Antibody Fv designs against the TOM1-like protein 2 GAT domain

The target was the GAT domain of human TOM1-like protein 2.

Target sequence: EQIARLRSELDVVRGNTKVMSEMLTEMVPGQEDSSDLELLQELNRTCRAMQQRIVELISRVSNEEVTEELLHVNDDLNNVFLRYERFER

Starting Fv: VH: QVQLQQSGPRLVRPSQTLSLTCAISGDSDGFLRSSHSWIRQSPSRGLEWLGRTRVPPGWKNDYAVSVKSRITVNPDTSRNQFTLQLNSVTPEDTALYYCARHVYGKGGESIWGQGTLVTVSS VL: QSALTQPASVSGSPGQSITISCTGTSSDIGGYNSVSWYQQHPDKAPKVLLYEVSRRPSGVSSRFSGSKSGNTASLTISGLQAEDQADYHCSSRASKNTWVFGGGTKLTVL

Here is the predicted structure of the unmutated complex.
């Protein structure tokens, strides 16, 4: 039950991370339109909030398979955040 | 090669619900990266944006104030389509209805459907 | 929501340049760069000519250009051609994530 709900929440995080990653890859710096930039900023805020929950869960979950899954999701989040910060410069 | 194909009734009685469907073909980007909108056009009011639904970062609906109490825009991801429902219609809702789709991050314009003329009359 | 004001009609001769205005408020055109222009021929859906004030989609002629100053956006068509005879609409993002359109302009090519 708890694991099924957690995995559903992780699917939302993976979906948002995927969209953010794809946009960062495909957007041309200097040619971004205002709606694309706004969505990217909204994704950054949402994903950072989701990361806080992920980090908290890593410290509380005892199942090793679930912990490894959380760590992989957190790594993907960190990667997309680094790419976002480089894009903003 | 992305196309939007509209379907739905051409005649709706006053006080009933107008329901239209917009099917998307030739698209590999899906719903997670797009916004799906409805616009209508009438001689008296011209083009009028009605509302949209957008998935990321979560489902988000935005509606024009003039119709906000009566409108719902719903995605149907399993059928790659989205719908318009407009409740409690009156003859003033008679218009040519268009659906439109925008994909974020591609630096491009929205794609529009062909239009569906809906008449609201007794 | 606010309506954007366009002239009802404009006309020009082949080869000339014409400009169509679209005036709103600080709550739409004045506050956002999500401004678009559409061309609509009879019995056809609107076609995007410009988005983000001045950007042209692939396949749209460089004869179409756009600008914005204050609360007014402008579409300029240079080297006017017979096929440019159509209705032209502007739109803008408005407050609360809504969009508004102008009333449309009928362009006649004489």
């Amino acid at each position: 039950e708890q694991i099924a709900r957690l995995r559903s929440e992780l699917d939302v995080v993976r979906g948002n991370t995927k969209v953010m990653s794809e946009m960062l890859t495909e957007m041309v710096p200097g040619q971004e339109d205002s709606s694309d930039l706004e969505l990217l900023q909204e994704l950054n805020r949402t994903c950072r909030a989701m990361q806080q929950r992920i980090v908290e869960l890593i410290s509380r979950v005892s199942n090793e398979e679930v912990t490894e899954e959380l760590l992989h999701v957190n790594d993907d989040l960190n990667n997309v955040f680094l790419r976002y910060e480089r894009f903003e410069r | 090669q992305v196309q939007l194909q509209q379907s739905g009734p051409r005649l709706v009685r006053p006080s009933q619900t107008l329901s239209l469907t917009c099917a998307i073909s030739g698209d590999s980007d899906g719903f997670l990266r797009s916004s799906h909108s409805w616009i209508r056009q009438s001689p008296s009011r011209g083009l009028e944006w009605l509302g949209r639904t957008r998935v990321p970062p979560g489902w988000k609906n935005d509606y024009a104030v003039s119709v906000k109490s009566r409108i719902t825009v719903n995605p149907d991801t399993s059928r790659n389509q989205f719908t318009l429902q407009l409740n409690s219609v009156t003859p003033e809702d008679t218009a040519l209805y268009y659906c439109a789709r925008h994909v974020y991050g591609k630096g491009g314009e929205s794609i529009w459907g062909q239009g569906t003329l809906v008449t609201v009359s007794s | 929501q606010s309506a954007l004001t366009q002239p009802a009609s404009v006309s020009g001769s082949p080869g000339q340049s014409i400009t169509i205005s679209c005036t709103g408020t600080s709550s739409d055109i004045g506050g956002y760069n999500s401004v678009s222009w559409y061309q609509q021929h009879p019995d056809k859906a609107p076609k995007v000519l410009l988005y983000e004030v001045s950007r042209r989609p692939s396949g749209v002629s460089s004869r179409f250009s756009g600008s914005k100053s204050g609360n007014t956006a402008s579409l300029t068509i240079s080297g006017l051609q017979a096929e440019d005879q159509a209705d032209y609409h502007c739109s803008s993002r408005a407050s609360k994530n809504t969009w508004v359109f102008g009333g449309g302009t009928k362009l006649t090519v004489l």

Binding was never measured; all structures and outcomes here are computed predictions.

1. H:Gly105Phe + L:Glu52Gln was predicted to bind far worse than the starting Fv, the first template. (H: and L: mark the sequentially numbered heavy and light chains; target residues have no prefix.) The backbone of H:Gly105 in CDR-H3 had hydrogen-bonded to Asp36, while L:Glu52 in CDR-L2 had rested against Asp33 and hydrogen-bonded to Ser34. Glutamine removed a negative charge beside Asp33, but the Fv could no longer be placed reliably, and neither replacement could be blamed alone.

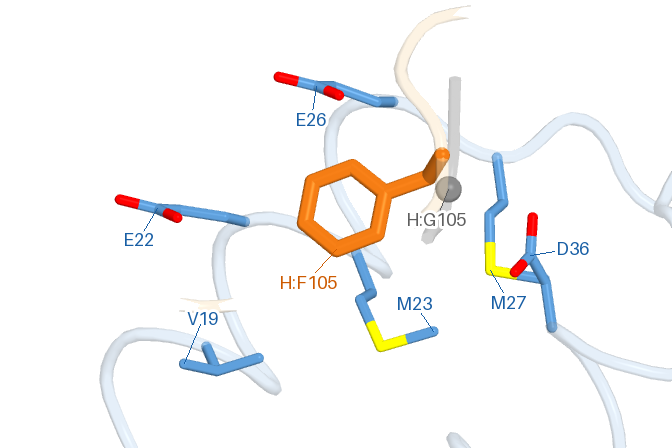
H:Gly105Phe near Met23, Glu26 and Asp36, with the old side chain gray, the new one orange and target residues blue. These views use one predicted model apiece and draw its polar contacts as dashes; the text goes by what most predictions agree on, which may be fewer bonds.

2. H:Pro56Val + H:Gly105His was probably inferior by the score. In CDR-H2, H:Pro56 had lain against hydrophobic Val19 and Leu39, whereas valine met Asn16. The histidine touched Glu26 and still hydrogen-bonded to Asp36. However, the Fv shifted, and H:Arg33 lost its salt bridges to Glu22 and Glu26 and ended up beside positively charged Lys18, a plausible cost.

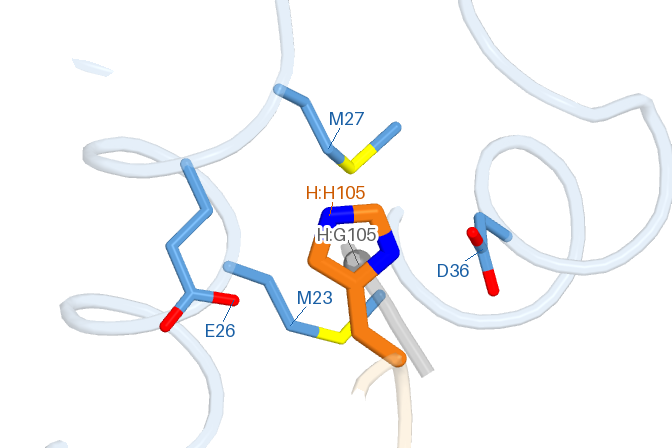
H:Gly105His with Met23, Glu26, Met27 and Asp36.

3. H:Arg33His + H:Gly105His was expected to hurt badly. H:Arg33 in CDR-H1 had covered Val19 and paired with Glu22 and Glu26, which a shorter, mostly neutral histidine would struggle to do. No dependable complex emerged, so that loss could not be separated from any disturbance where H:Gly105 had met Asp36.

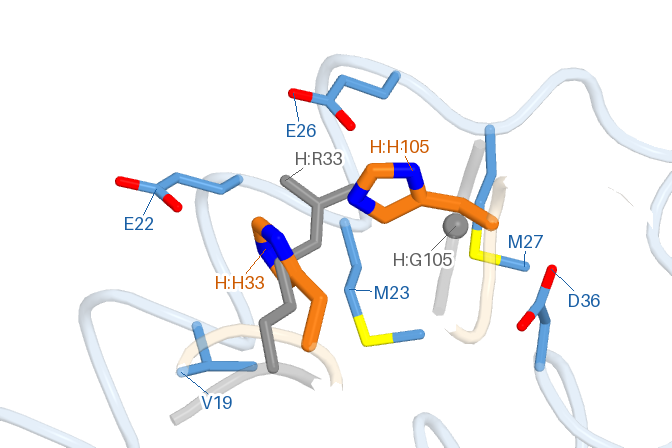
H:Arg33His + H:Gly105His with Val19, Glu22, Glu26 and Asp36.

4. H:Pro56Gly + L:Ser34Tyr was predicted to be severely damaging. Glycine removed the ring that had touched Val19 and Leu39, and may have loosened the loop. Tyrosine added bulk in CDR-L1, where the small L:Ser34 had hydrogen-bonded to the target's Ser34. The modelled arrangement was too uncertain to show which mattered.

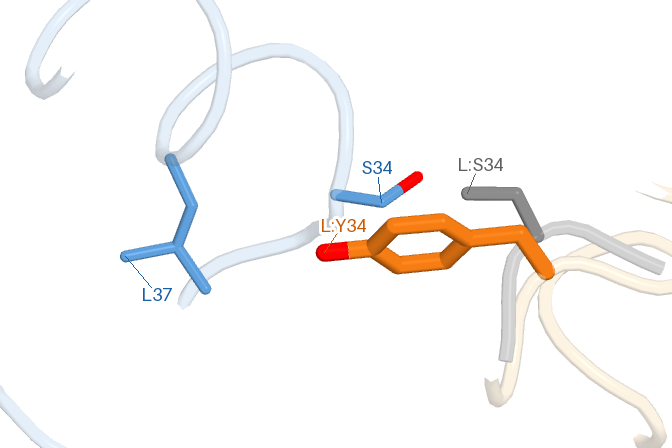
L:Ser34Tyr with the target's Ser34 and Leu37, the old binder overlaid on the new pose.

5. H:Leu32Gly + L:Ser34Arg was predicted to weaken binding. H:Leu32 in CDR-H1 had only grazed Val19, and arginine put a long cation in place of the serine that had bonded to the target's Ser34. The new contacts could not be trusted, leaving the cause open.

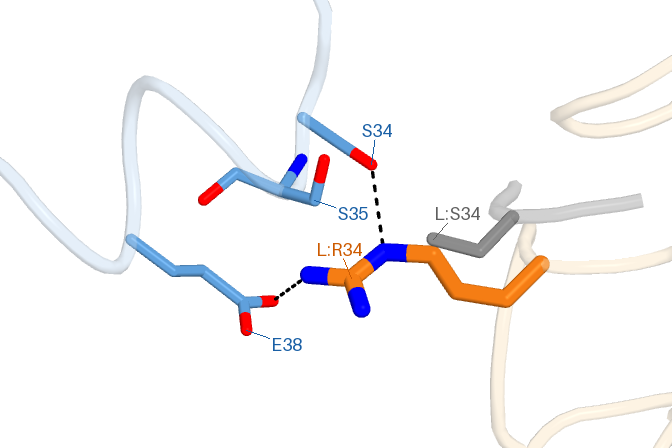
L:Ser34Arg with the target's Ser34, Ser35 and Glu38.

6. H:Tyr104Lys alone was predicted to bind far worse. This CDR-H3 ring had nestled against Met23, Ser35 and Leu39, and without it the Fv found no convincing placement. That largely nonpolar patch presumably suited a broad aromatic face much better than a flexible chain with a charge that is costly to bury.

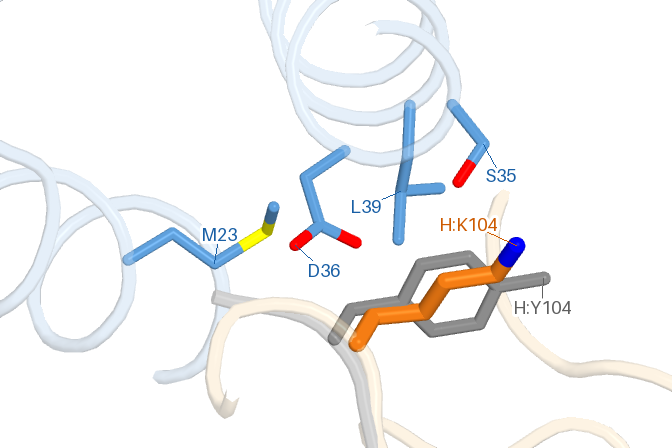
H:Tyr104Lys with Met23, Ser35, Asp36 and Leu39.

7. L:Ser34Glu was predicted to strengthen binding, and this design became the template. Serine had hydrogen-bonded to the target's Ser34; glutamate instead bonded to Ser35 and lay against it. L:Arg55 also gained a salt bridge to Asp33. A carboxylate is a good hydrogen-bond acceptor, and its longer reach may have improved the fit at the start of this target helix.

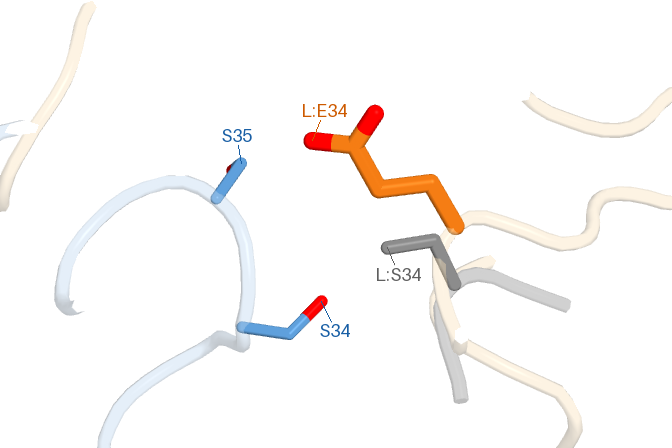
L:Ser34Glu with the target's Ser34 and Ser35.

8. H:Leu32Asp + L:Asn97Asp was slightly superior by the score, and both replacements entered the template. The contacts did not explain why. H:Asp32 traded a glancing touch on Val19 for a place near like-charged Glu22, and H:Arg33 lost its bridge to that glutamate. Position L:97 in CDR-L3 made no lasting target contact before or after.

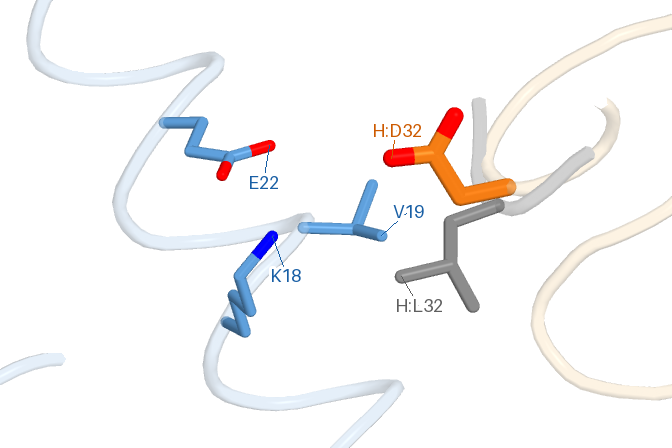
H:Leu32Asp with Lys18, Val19 and Glu22.

9. H:Ser35Glu + H:Pro56Leu was predicted to be advantageous, and both were carried forward. Proline had contacted Val19, Leu39 and Leu43; leucine lay against Asn16 and Val19. H:Arg33 regained its Glu22 bridge and H:His102 gained a hydrogen bond to Asp36, although H:Pro57 lost its backbone bond to Asn16. The loops may have settled more favorably overall. Position H:35 in CDR-H1 had no consistent target contact in either form, but could have acted indirectly, so leucine could not take sole credit.

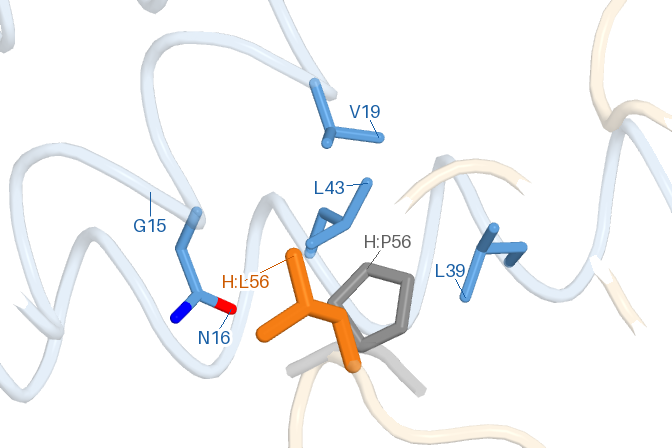
H:Pro56Leu with Asn16, Val19, Leu39 and Leu43.

10. H:Arg33Lys was expected to hurt. Lysine kept the Val19 contact and both salt bridges but no longer packed against Glu22. Elsewhere, some contacts formed, while H:Leu56 left Val19, H:His102 lost Asp36 and H:Lys106 lost its bridge to Glu26. Positive charge alone was apparently insufficient, and arginine's flat guanidinium may have helped position the neighboring loops.

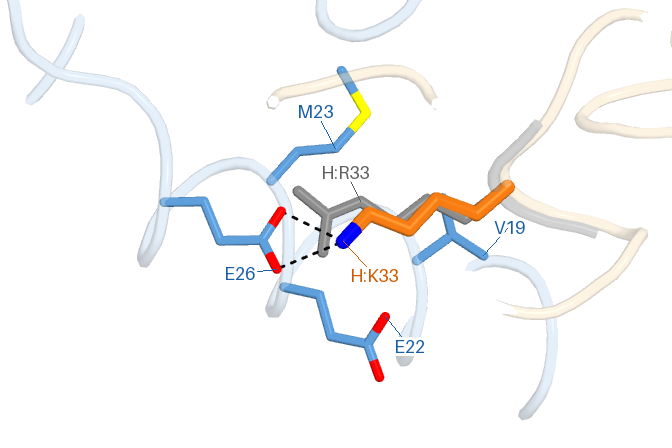
H:Arg33Lys with Val19, Glu22, Met23 and Glu26.

11. H:Gly107Pro was predicted to weaken binding greatly. The backbone of this CDR-H3 glycine had hydrogen-bonded to Asp36. Proline has no amide hydrogen and restricts the backbone, either of which could have broken that arrangement. The Fv adopted a different pose, with the proline against Arg14.

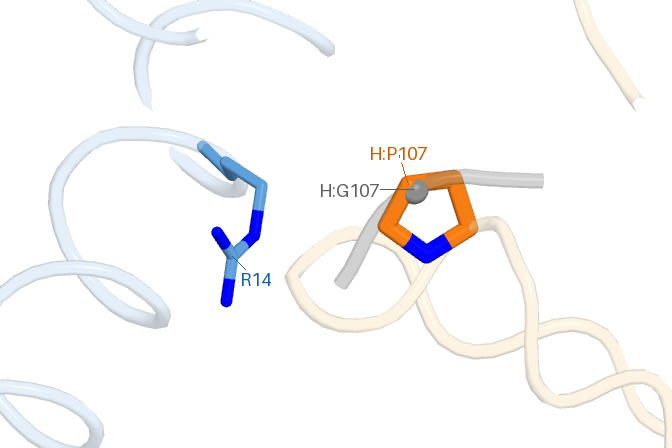
H:Gly107Pro with Arg14, the old binder overlaid on the new pose.

12. L:Glu34Gln was predicted to bind worse. Glutamine removed a like-charge approach to Asp33 and touched Ser35, but its hydrogen bond went to the target's Ser34 rather than Ser35. H:Arg33 also lost packing, and H:His102 lost Asp36. Since the original serine had also bonded to Ser34, the carboxylate's bond to Ser35 seemed worth some repulsion.

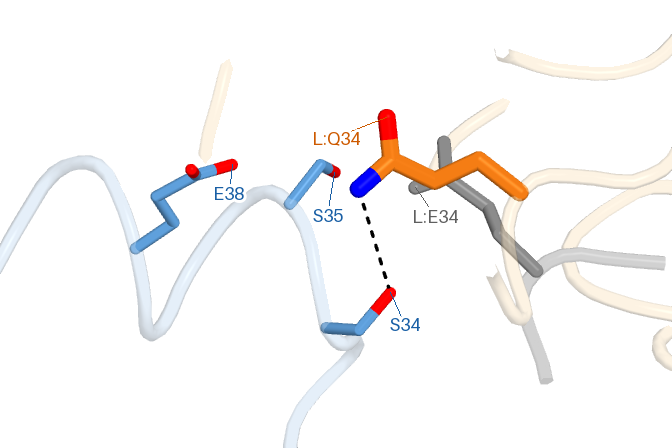
L:Glu34Gln with the target's Ser34, Ser35 and Glu38.

13. H:Leu56Ile was predicted to be tolerated, with about the same result, so the template kept leucine. Both isomers sat against Asn16 and Val19, suggesting that the position of the branch mattered little. Other changes appeared to cancel: H:Pro57 recovered its backbone bond to Asn16, for example, while H:Lys106 lost Glu26.

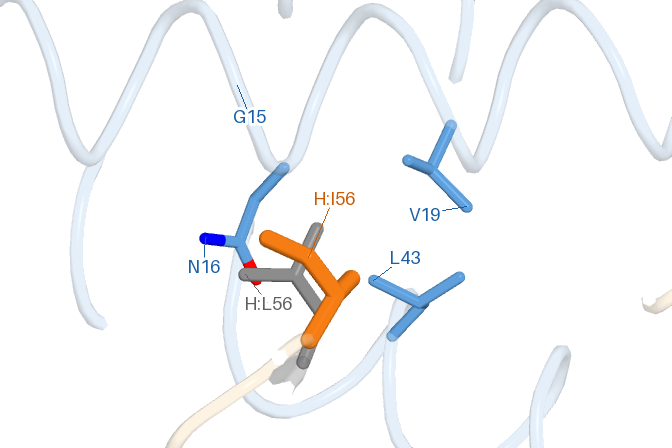
H:Leu56Ile with Gly15, Asn16, Val19 and Leu43.

14. H:Leu56Trp + H:Gly107Lys was far inferior by the score. Tryptophan may have been too large for leucine's place against Asn16 and Val19, and lysine may have distorted the backbone that had held Asp36. With no reliable complex and two simultaneous replacements, both explanations remained tentative.

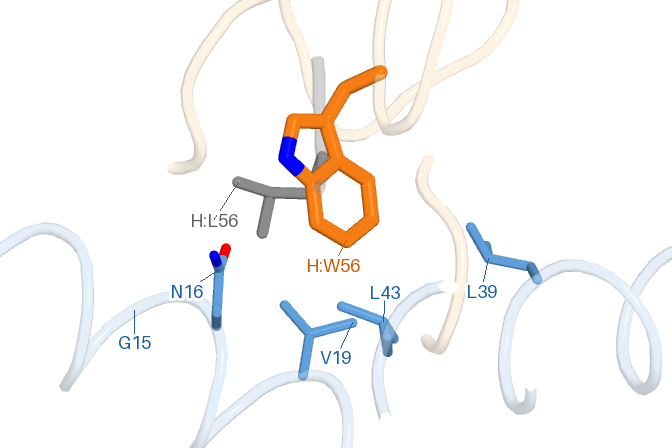
H:Leu56Trp with Asn16, Val19, Leu39 and Leu43.

The best overall was design 9, predicted to bind far better than the start and modelled with a confident interface. It carried H:Leu32Asp + H:Ser35Glu + H:Pro56Leu + L:Ser34Glu + L:Asn97Asp.

Final Fv: VH: QVQLQQSGPRLVRPSQTLSLTCAISGDSDGFDRSEHSWIRQSPSRGLEWLGRTRVLPGWKNDYAVSVKSRITVNPDTSRNQFTLQLNSVTPEDTALYYCARHVYGKGGESIWGQGTLVTVSS VL: QSALTQPASVSGSPGQSITISCTGTSSDIGGYNEVSWYQQHPDKAPKVLLYEVSRRPSGVSSRFSGSKSGNTASLTISGLQAEDQADYHCSSRASKDTWVFGGGTKLTVL

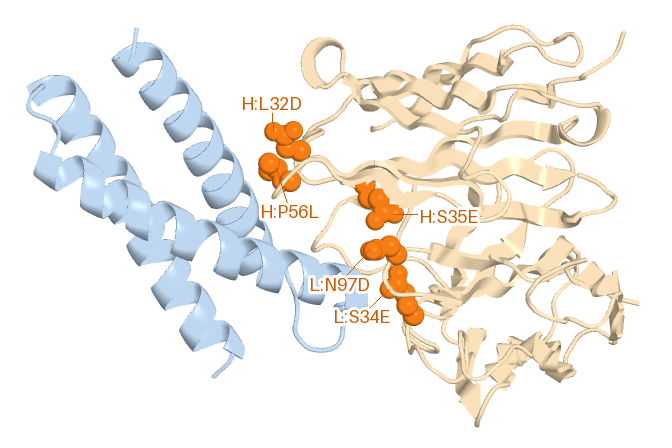
The final complex, with the target pale blue, the binder pale orange and side chains that differ from the start as orange spheres.

The predictions favored a binder that covered the target's hydrophobic patch and met the surrounding acids with positive charges. On the patch, that meant aromatic H:Tyr104 against Met23 and Leu39, leucine or isoleucine at H:56 against Val19, and H:Pro57 against Leu43. Around it, arginine was preferred to lysine at H:33 for Glu22 and Glu26. H:Arg54, H:Lys106, L:Arg55 and L:Arg93 paired with Glu42, Glu26, Glu32 and Glu38 respectively, though these, like H:Pro57, were never varied.

They also favored glutamate at L:34 for its bond to Ser35, and the best design kept L:Glu52 at Ser34 and the glycines at H:105 and H:107, whose backbones held Asp36. The clearest things to avoid were lysine at H:104, proline at H:107 and neutralizing L:Glu34 merely because an acid lay nearby. Bulky residues at H:105 and glycine or tryptophan at H:56 also looked unfavorable, but were seen only alongside other replacements.